Scientist: The target is a UspA domain protein from Methanohalophilus: MKDITYRNILVPIDETKLSKKVIDNALHIASVENGRIIIIYVEEPGNLKSFPDEFHEKLANLFIKSIEANLEYAAKQAEIQGIAIHTQVVESRNPGREIIKIAQENKIDLTVMGTESLRSDPFGSLTRWLIAADIGPVLVITSDD

The starting design is a 64-residue minibinder: MSEDEDFIVVLVVDKEGNIDLIDEEDLPKLRDYDDDDRIMFLYVRGKDEEEIRRAFLKFAKIIQ

The two are predicted to dock like this:
Amino acid sequence: MKDITYRNILVPIDETKLSKKVIDNALHIASVENGRIIIIYVEEPGNLKSFPDEFHEKLANLFIKSIEANLEYAAKQAEIQGIAIHTQVVESRNPGREIIKIAQENKIDLTVMGTESLRSDPFGSLTRWLIAADIGPVLVITSDD
Amino acid sequence: MSEDEDFIVVLVVDKEGNIDLIDEEDLPKLRDYDDDDRIMFLYVRGKDEEEIRRAFLKFAKIIQ
């Protein structure tokens, strides 16, 4: 008989403000479970290609500042709550594969992530990848807007 | 190997704390639930029904 725990929690984040809500939920679970969290941001090369070139430097700076703010938020909240945290920023052409690798290496038993909308595909392709990889339960947090 | 029961079940928590369960064949109905009424979804893939139920019960206790 296998005990269910949510003590090794993976938290993929991005540059959006939804990531703070995702972090809040992960910290709550870790607090109740006496667990730890691993925050990961996977930067995909070429993520700005859809924008005109003259905006790339400004957008890159905004993304960097937003990611740093979310990482700093997570670290401060974890410290306040006495929750063990590790943060990791990696670059990969395949974010899903990188997340799966890290989840397996760290014996993750819960992944907490966000989605901006459920209208077109309530799972999103990344969520489906993670479920198919059988790395454990996936908690999806939605945006209010 | 019989590790996968191929069950994907979603526990849905709305903003009032009500809990609903949606199994894999009903997943397309999630589009009908996402307008302002839901705040989180726990997706569980399990090997058997008992393991899935225990994961859900544990999670439900954590969030309330």
């Amino acid at each position: 008989m296998k005990d269910i725990t949510y003590r090794n929690i993976l938290v993929p984040i991005d540059e959006t403000k939804l990531s703070k809500k995702v972090i809040d939920n992960a910290l709550h679970i870790a607090s109740v479970e006496n667990g730890r969290i691993i925050i990961i941001y996977v930067e995909e090369p070429g993520n700005l290609k859809s924008f005109p070139d003259e905006f790339h430097e400004k957008l890159a700076n905004l993304f960097i500042k937003s990611i740093e703010a979310n990482l700093e938020y997570a670290a401060k909240q974890a410290e306040i709550q006495g929750i063990a945290i590790h943060t990791q920023v990696v670059e990969s052409r395949n974010p899903g594969r990188e997340i799966i690798k890290i989840a397996q290496e760290n014996k993750i038993d819960l992944t907490v992530m966000g989605t901006e909308s459920l209208r077109s595909d309530p799972f999103g392709s990344l969520t489906r990848w993670l479920i198919a990889a059988d790395i454990g339960p996936v908690l999806v947090i939605t945006s209010d807007d | 190997m019989s590790e996968d029961e191929d069950f994907i079940v979603v526990l849905v928590v709305d903003k009032e704390g009500n809990i609903d369960l949606i199994d894999e064949e009903d997943l397309p109905k999630l589009r009908d639930y996402d307008d302002d009424d839901r705040i989180m979804f726990l997706y569980v893939r399990g090997k058997d029904e008992e393991e899935i139920r225990r994961a859900f019960l544990k999670f439900a206790k954590i969030i309330q």

How does it sit?

Colleague: All structures and outcomes here are computed predictions, plausible but never measured. The binder's third strand pairs with the target's Val138 to Thr142 through backbone hydrogen bonds. Its second helix lies against the target's Ile4, Tyr6 and the helix carrying Glu33, while its first helix meets target Pro122 and Phe123.

Scientist: What does L42E+R54Y do?

Colleague: It underperforms the starting design, our initial reference, in silico. Binder Leu42, on the pairing strand, originally touches target Leu139, while Arg54, in the second helix, grazes the target's N-terminus. The variant has no reliable pose. A carboxylate beside leucine may be costly, but neither mutation is isolated.

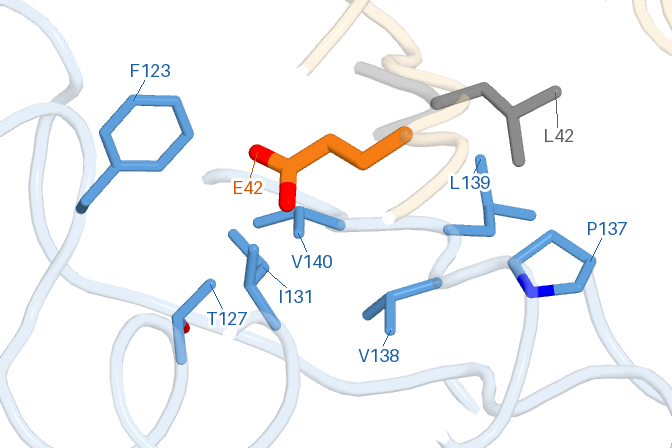
L42E near target Leu139 and Val140, with the old side chain gray, the new one orange and target residues blue. In every panel, a dashed line is a polar contact in that particular model; only those that persist from model to model count as bonds in the text.

Scientist: And K58E?

Colleague: Predicted affinity is lower. In the reference, Lys58 of the binder's second helix touches target Tyr6, hydrogen-bonds to the Ile4 backbone and forms a salt bridge with Glu33. The variant's placement is uncertain, but glutamate would probably repel Glu33.

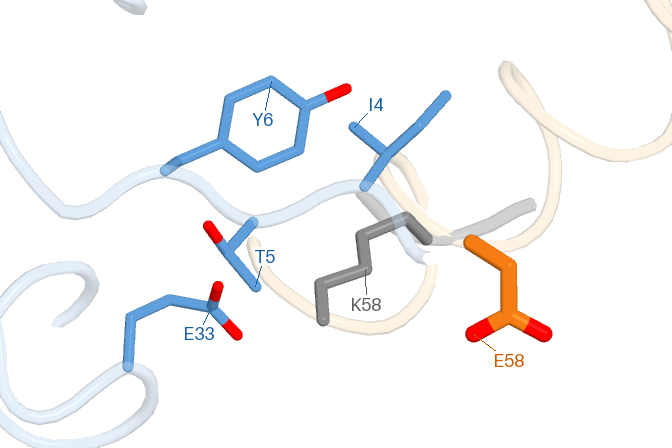
K58E beside target Ile4, Tyr6 and Glu33.

Scientist: What about D35P?

Colleague: The prediction is essentially unchanged, so the reference stays. This binder loop residue goes from brushing target Arg119 to resting on Leu118, while binder Ala55 loses its backbone hydrogen bond to target Tyr6. Those changes may cancel.

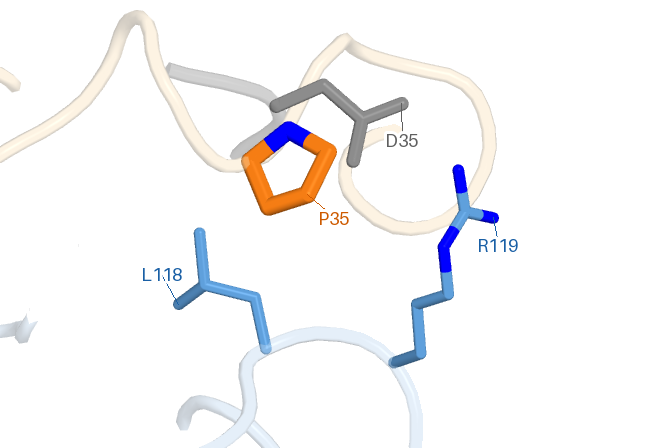
D35P near target Leu118 and Arg119.

Scientist: How does I39V+I62Y fare?

Colleague: It comes out behind in the prediction. Binder Ile39 normally pairs with the backbone of target Thr142, and Ile62, in the second helix, nestles among target Tyr6, Ile29, Val32 and Glu33. Tyrosine might crowd that spot, but with paired mutations and no dependable pose, the cause is unresolved.

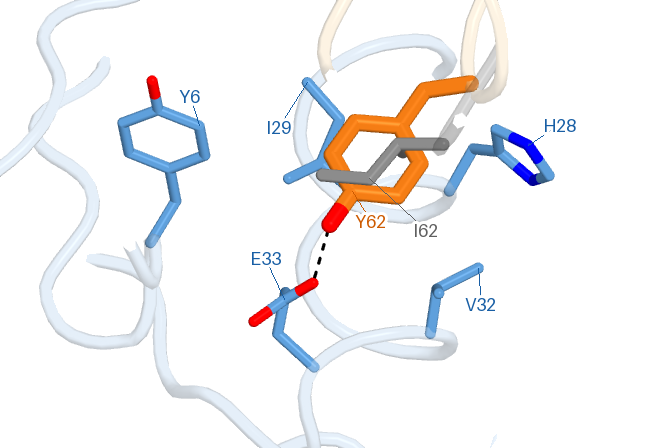
I62Y among target Tyr6, Ile29, Val32 and Glu33.

Scientist: And I62R alone?

Colleague: It is about level in silico and is not kept. Arginine trades isoleucine's nonpolar contacts for a salt bridge with target Glu33 and a hydrogen bond to the Ile4 backbone. The pose shifts, with binder Met40 replacing Phe41 as the backbone partner of target Val140. The new polar contacts may offset the lost packing.

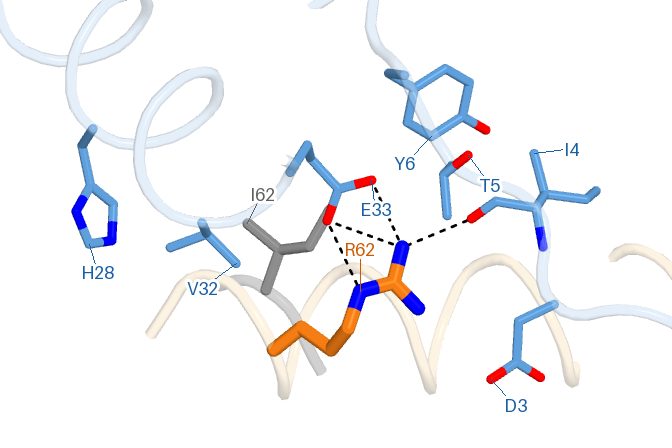
I62R near target Ile4, Tyr6 and Glu33.

Scientist: What happens with R45N+I62K?

Colleague: The pair is expected to reduce affinity. In the reference, Arg45 on the binder's pairing strand hydrogen-bonds to the backbone of target Ile131 and touches Asp134. Asparagine may be too short for that, and lysine may fit the Ile62 site poorly, but no trustworthy pose emerges to distinguish these ideas.

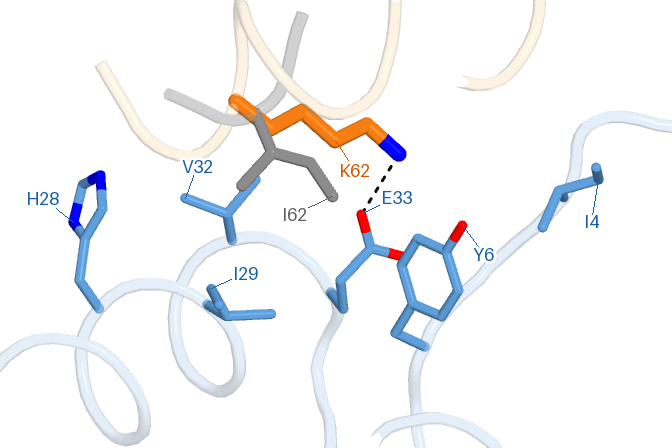
I62K near target Tyr6, Val32 and Glu33.

Scientist: What about F41Y?

Colleague: It outperforms the reference in silico and replaces it. This binder strand residue keeps its backbone pairing with target Val140 and its contact with Thr142, but leaves Leu118. Binder Arg54 gains packing against target Ile4, while Lys58 loses its hydrogen bond there. The hydroxyl has no evident partner, so the contacts do not clearly explain the gain.

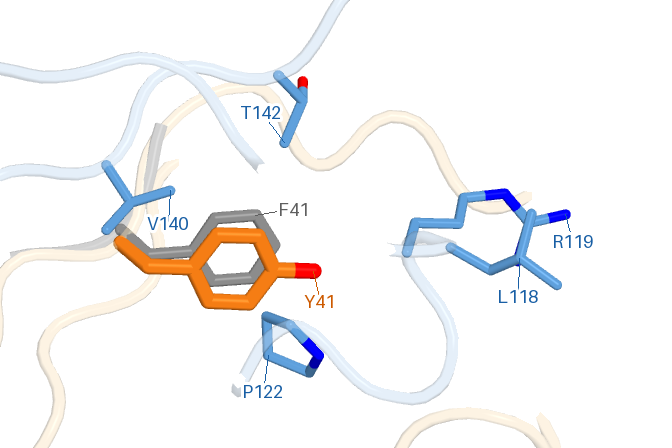
F41Y beside target Leu118, Val140 and Thr142.

Scientist: And K58R?

Colleague: Predicted affinity is higher, and the mutation joins F41Y in the reference. Arginine keeps the contact with target Tyr6 and the Glu33 salt bridge, and restores the hydrogen bond to the Ile4 backbone. Its longer reach and branched guanidinium may serve these partners better, despite approaching the target's positive Arg7. Binder Val44 and Arg45 also gain packing against target Pro137 and Ile131, respectively.

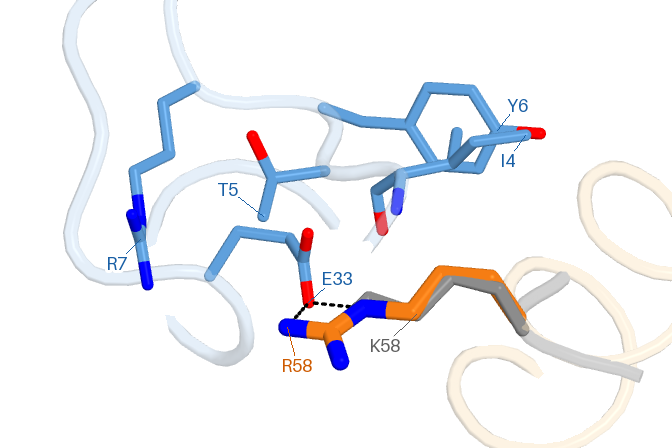
K58R near target Ile4, Tyr6, Arg7 and Glu33.

Scientist: How does R58S+F59V compare?

Colleague: It comes out far behind in the prediction. Serine retains only the contact with target Tyr6, and shrinking the neighboring binder Phe59 removes its contact with target Leu139. Binder Arg45 also loses its hydrogen bonds to the target backbone. Both replacements seem too short to span the interface, though their shares are unknown.

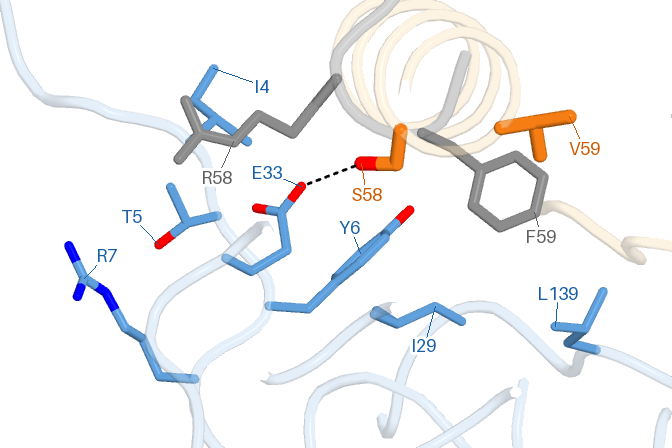
R58S+F59V near target Tyr6, Glu33 and Leu139.

Scientist: What does L42I do?

Colleague: Predicted affinity is much lower, and the binder cannot be placed with confidence. Isoleucine is as hydrophobic as leucine but branches closer to the backbone. That suggests the site against target Leu139 depends on shape as well as hydrophobicity.

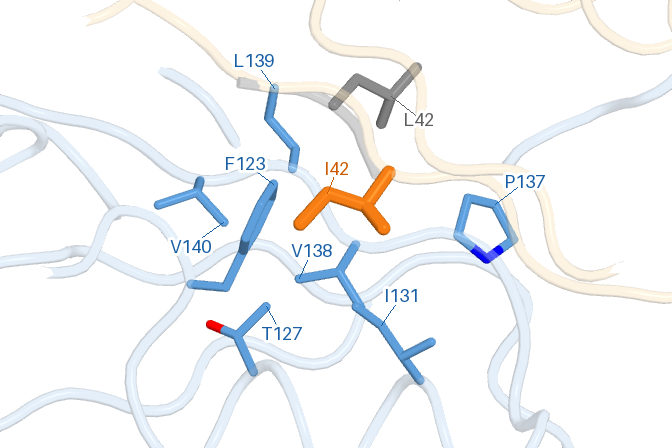
L42I near target Val138, Leu139 and Val140.

Scientist: And R58Y+I62L?

Colleague: This variant underperforms badly in silico. Tyrosine hydrogen-bonds to target Glu33 but gives up the salt bridge and the bond to Ile4. Leucine still touches target Ile29 and Val32 but leaves Tyr6 and Glu33. Lost charge pairing and altered packing could both contribute.

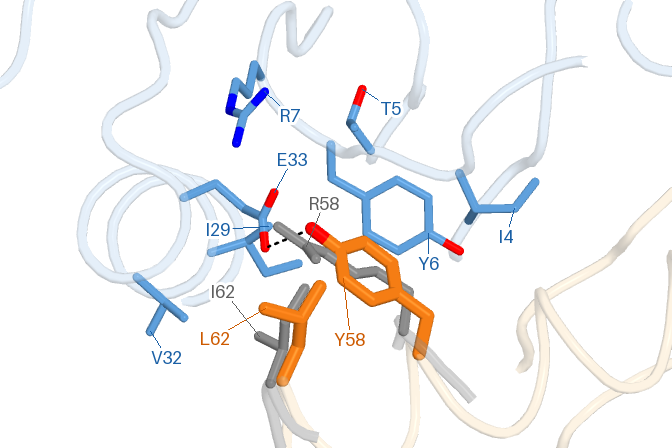
R58Y+I62L among target Tyr6, Ile29, Val32 and Glu33.

Scientist: What about E50L+R58N?

Colleague: It is expected to reduce affinity. Binder position 50, in the second helix, has no lasting target contact either way, while asparagine loses arginine's hold on target Ile4, Tyr6 and Glu33. That loss is a plausible, though not isolated, cause. A salt bridge does appear between binder Arg54 and target Asp3.

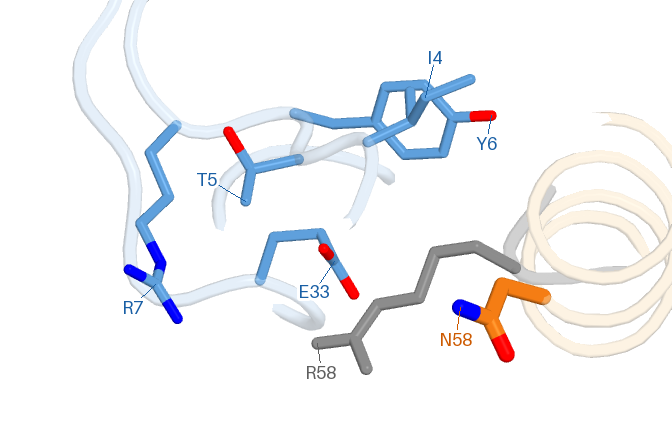
R58N near target Ile4, Tyr6 and Glu33.

Scientist: How does D36T+L42A fare?

Colleague: The prediction puts it far behind, without a credible pose. Asp36, in a binder loop, has no stable target contact to lose. Alanine could leave a gap where binder Leu42 meets target Leu139, consistent with the other variants there, although an effect of D36T cannot be excluded.

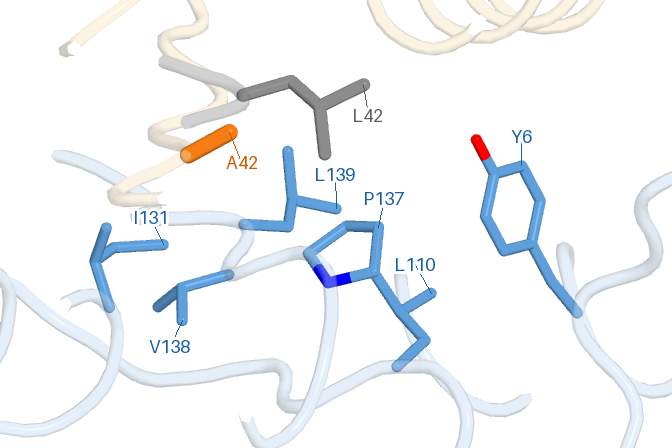
L42A laid onto the reference pose, near target Tyr6, Leu110 and Leu139.

Scientist: What happens with R58L+F59W?

Colleague: Predicted affinity is far lower. Leucine cannot reproduce arginine's salt bridge with target Glu33 or its hydrogen bond to the Ile4 backbone, and tryptophan may be too bulky where binder Phe59 rests on target Leu139. The variant settles into no clear position, so both explanations remain guesses.

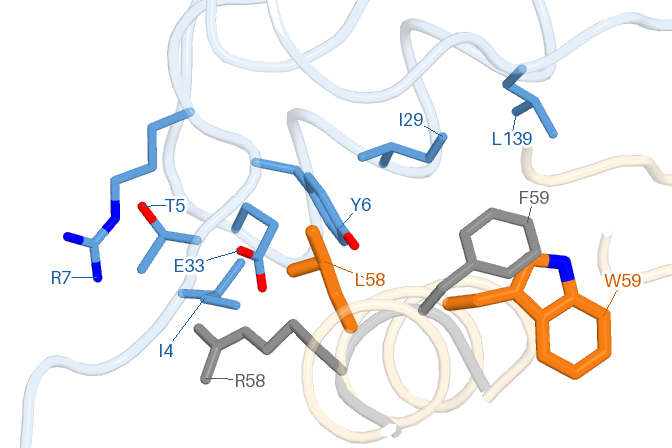
R58L+F59W laid onto the reference pose, near target Ile4, Tyr6, Glu33 and Leu139.

Scientist: And R38V+Y43F?

Colleague: It comes out ahead in the prediction, and both mutations are carried forward. Valine, in the binder loop before the pairing strand, keeps the backbone hydrogen bond to target Thr142 and adds packing there. Phenylalanine keeps the strand's pairing with target Val138 and its contacts with Thr127, Ile131 and Val140, and adds Pro122 and Phe123. This largely nonpolar patch may prefer a ring without a hydroxyl, but either mutation could be responsible.

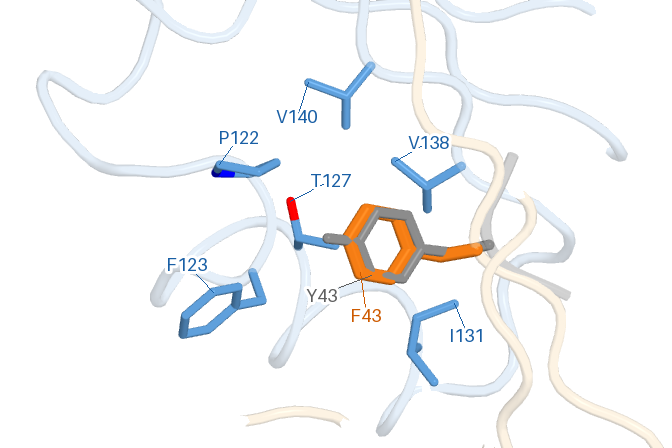
Y43F among target Pro122, Phe123, Thr127, Ile131 and Val140.

Scientist: How does R45L+F59L compare?

Colleague: It underperforms by a wide margin in silico. Leucine at binder position 45 still touches target Ile131, but loses arginine's hydrogen bonds to the Ile131 and Ala132 backbones and its contact with Asp134. Those backbone carbonyls lie near the end of a target helix, where a positive hydrogen-bond donor is often welcome. Leucine at binder position 59 leaves target Leu139 for Tyr6 and Leu110. Either change could matter, and a new salt bridge from binder Asp35 to target Arg119 apparently does not compensate.

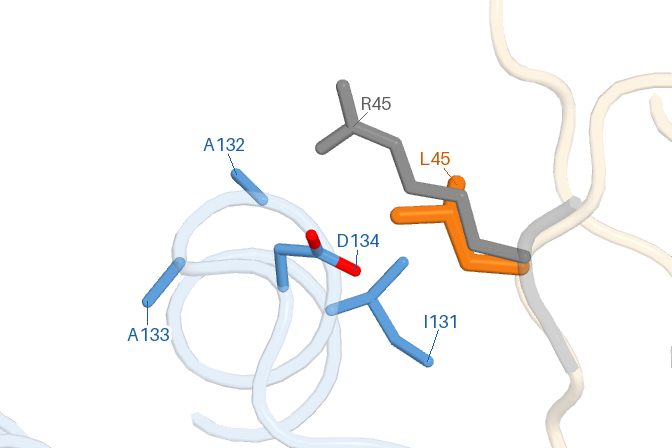
R45L beside target Ile131, Ala132 and Asp134.

Scientist: What about E3K+L57K?

Colleague: The pair is expected to enhance affinity and enters the reference. Neither binder position 3, in the N-terminal loop, nor 57, in the second helix, consistently touches the target before or after. Elsewhere, binder Ala55 gains packing against target Ile4, and binder Phe59 against target Tyr6. Losses include binder Val38's packing on target Thr142 and binder Arg58's hydrogen bond to target Ile4. These exchanges offer no clear explanation. Making an acidic binder less negative might ease long-range repulsion from an acidic target, but that is speculation.

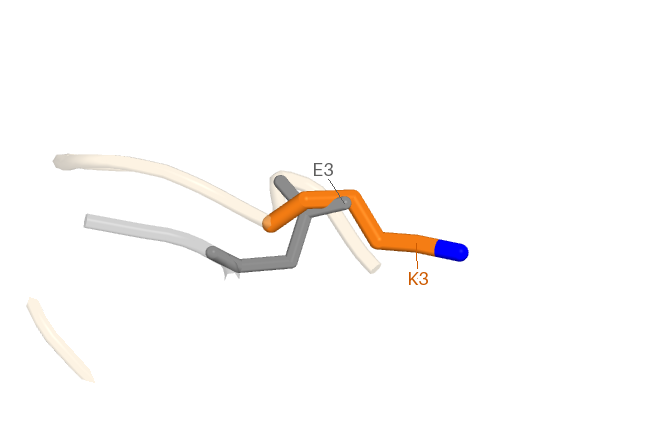
E3K on the binder, with no target residue close enough to be drawn.

Scientist: And A55P+R58F?

Colleague: It falls behind in the prediction. Proline, in the binder's second helix, keeps touching target Ile4 and reaches Pro137, but loses alanine's backbone hydrogen bond to Tyr6 and may distort the helix. Phenylalanine lies against target Tyr6 and Glu33 but cannot form the salt bridge. Binder Ile62 also loses contact with target Tyr6 and Ile29. Helix strain and lost charge pairing are both plausible causes.

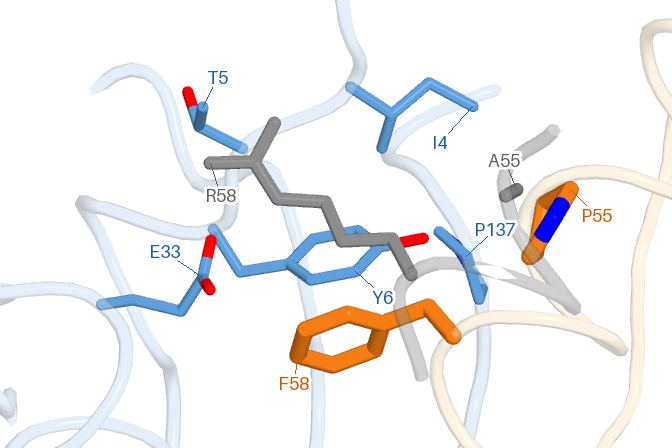
A55P+R58F near target Ile4, Tyr6, Glu33 and Pro137.

Scientist: Which design is best overall?

Colleague: The one carrying E3K+R38V+F41Y+Y43F+L57K+K58R. It comes out far ahead of the starting design in the prediction, with a confidently modelled interface. Its sequence is: MSKDEDFIVVLVVDKEGNIDLIDEEDLPKLRDYDDDDVIMYLFVRGKDEEEIRRAFKRFAKIIQ

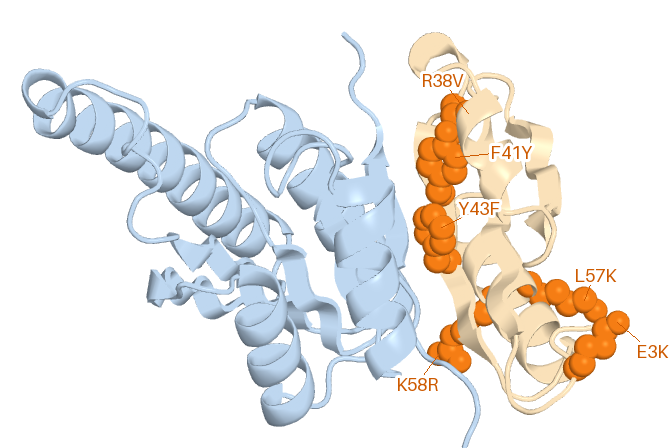
The final complex, with the target pale blue, the binder pale orange and the side chains that differ from the start shown as orange spheres.

Scientist: So what does this target want from a binder?

Colleague: The predictions favor a strand paired with target Val138 to Thr142, carrying side chains of particular shapes. Binder position 41 does better with tyrosine than phenylalanine, and 42 favors leucine against target Leu139, with even isoleucine falling far behind. Phenylalanine at 43 suits the nonpolar patch around target Phe123 and Ile131, and arginine at 45 reaches the target backbone at Ile131 and Ala132, though the evidence for both comes from paired mutations.

On the binder's second helix, they favor a long, positive side chain at 58, preferably arginine, to lie on target Tyr6 and pair with Glu33. Phenylalanine at 59 and isoleucine at 62 supply the neighboring packing, although arginine at 62 is about level in a shifted pose. The predictions argue against replacing binder Leu42 or removing the positive charge at 58 and, less directly, against shortening Arg45, resizing Phe59 or putting proline into that helix.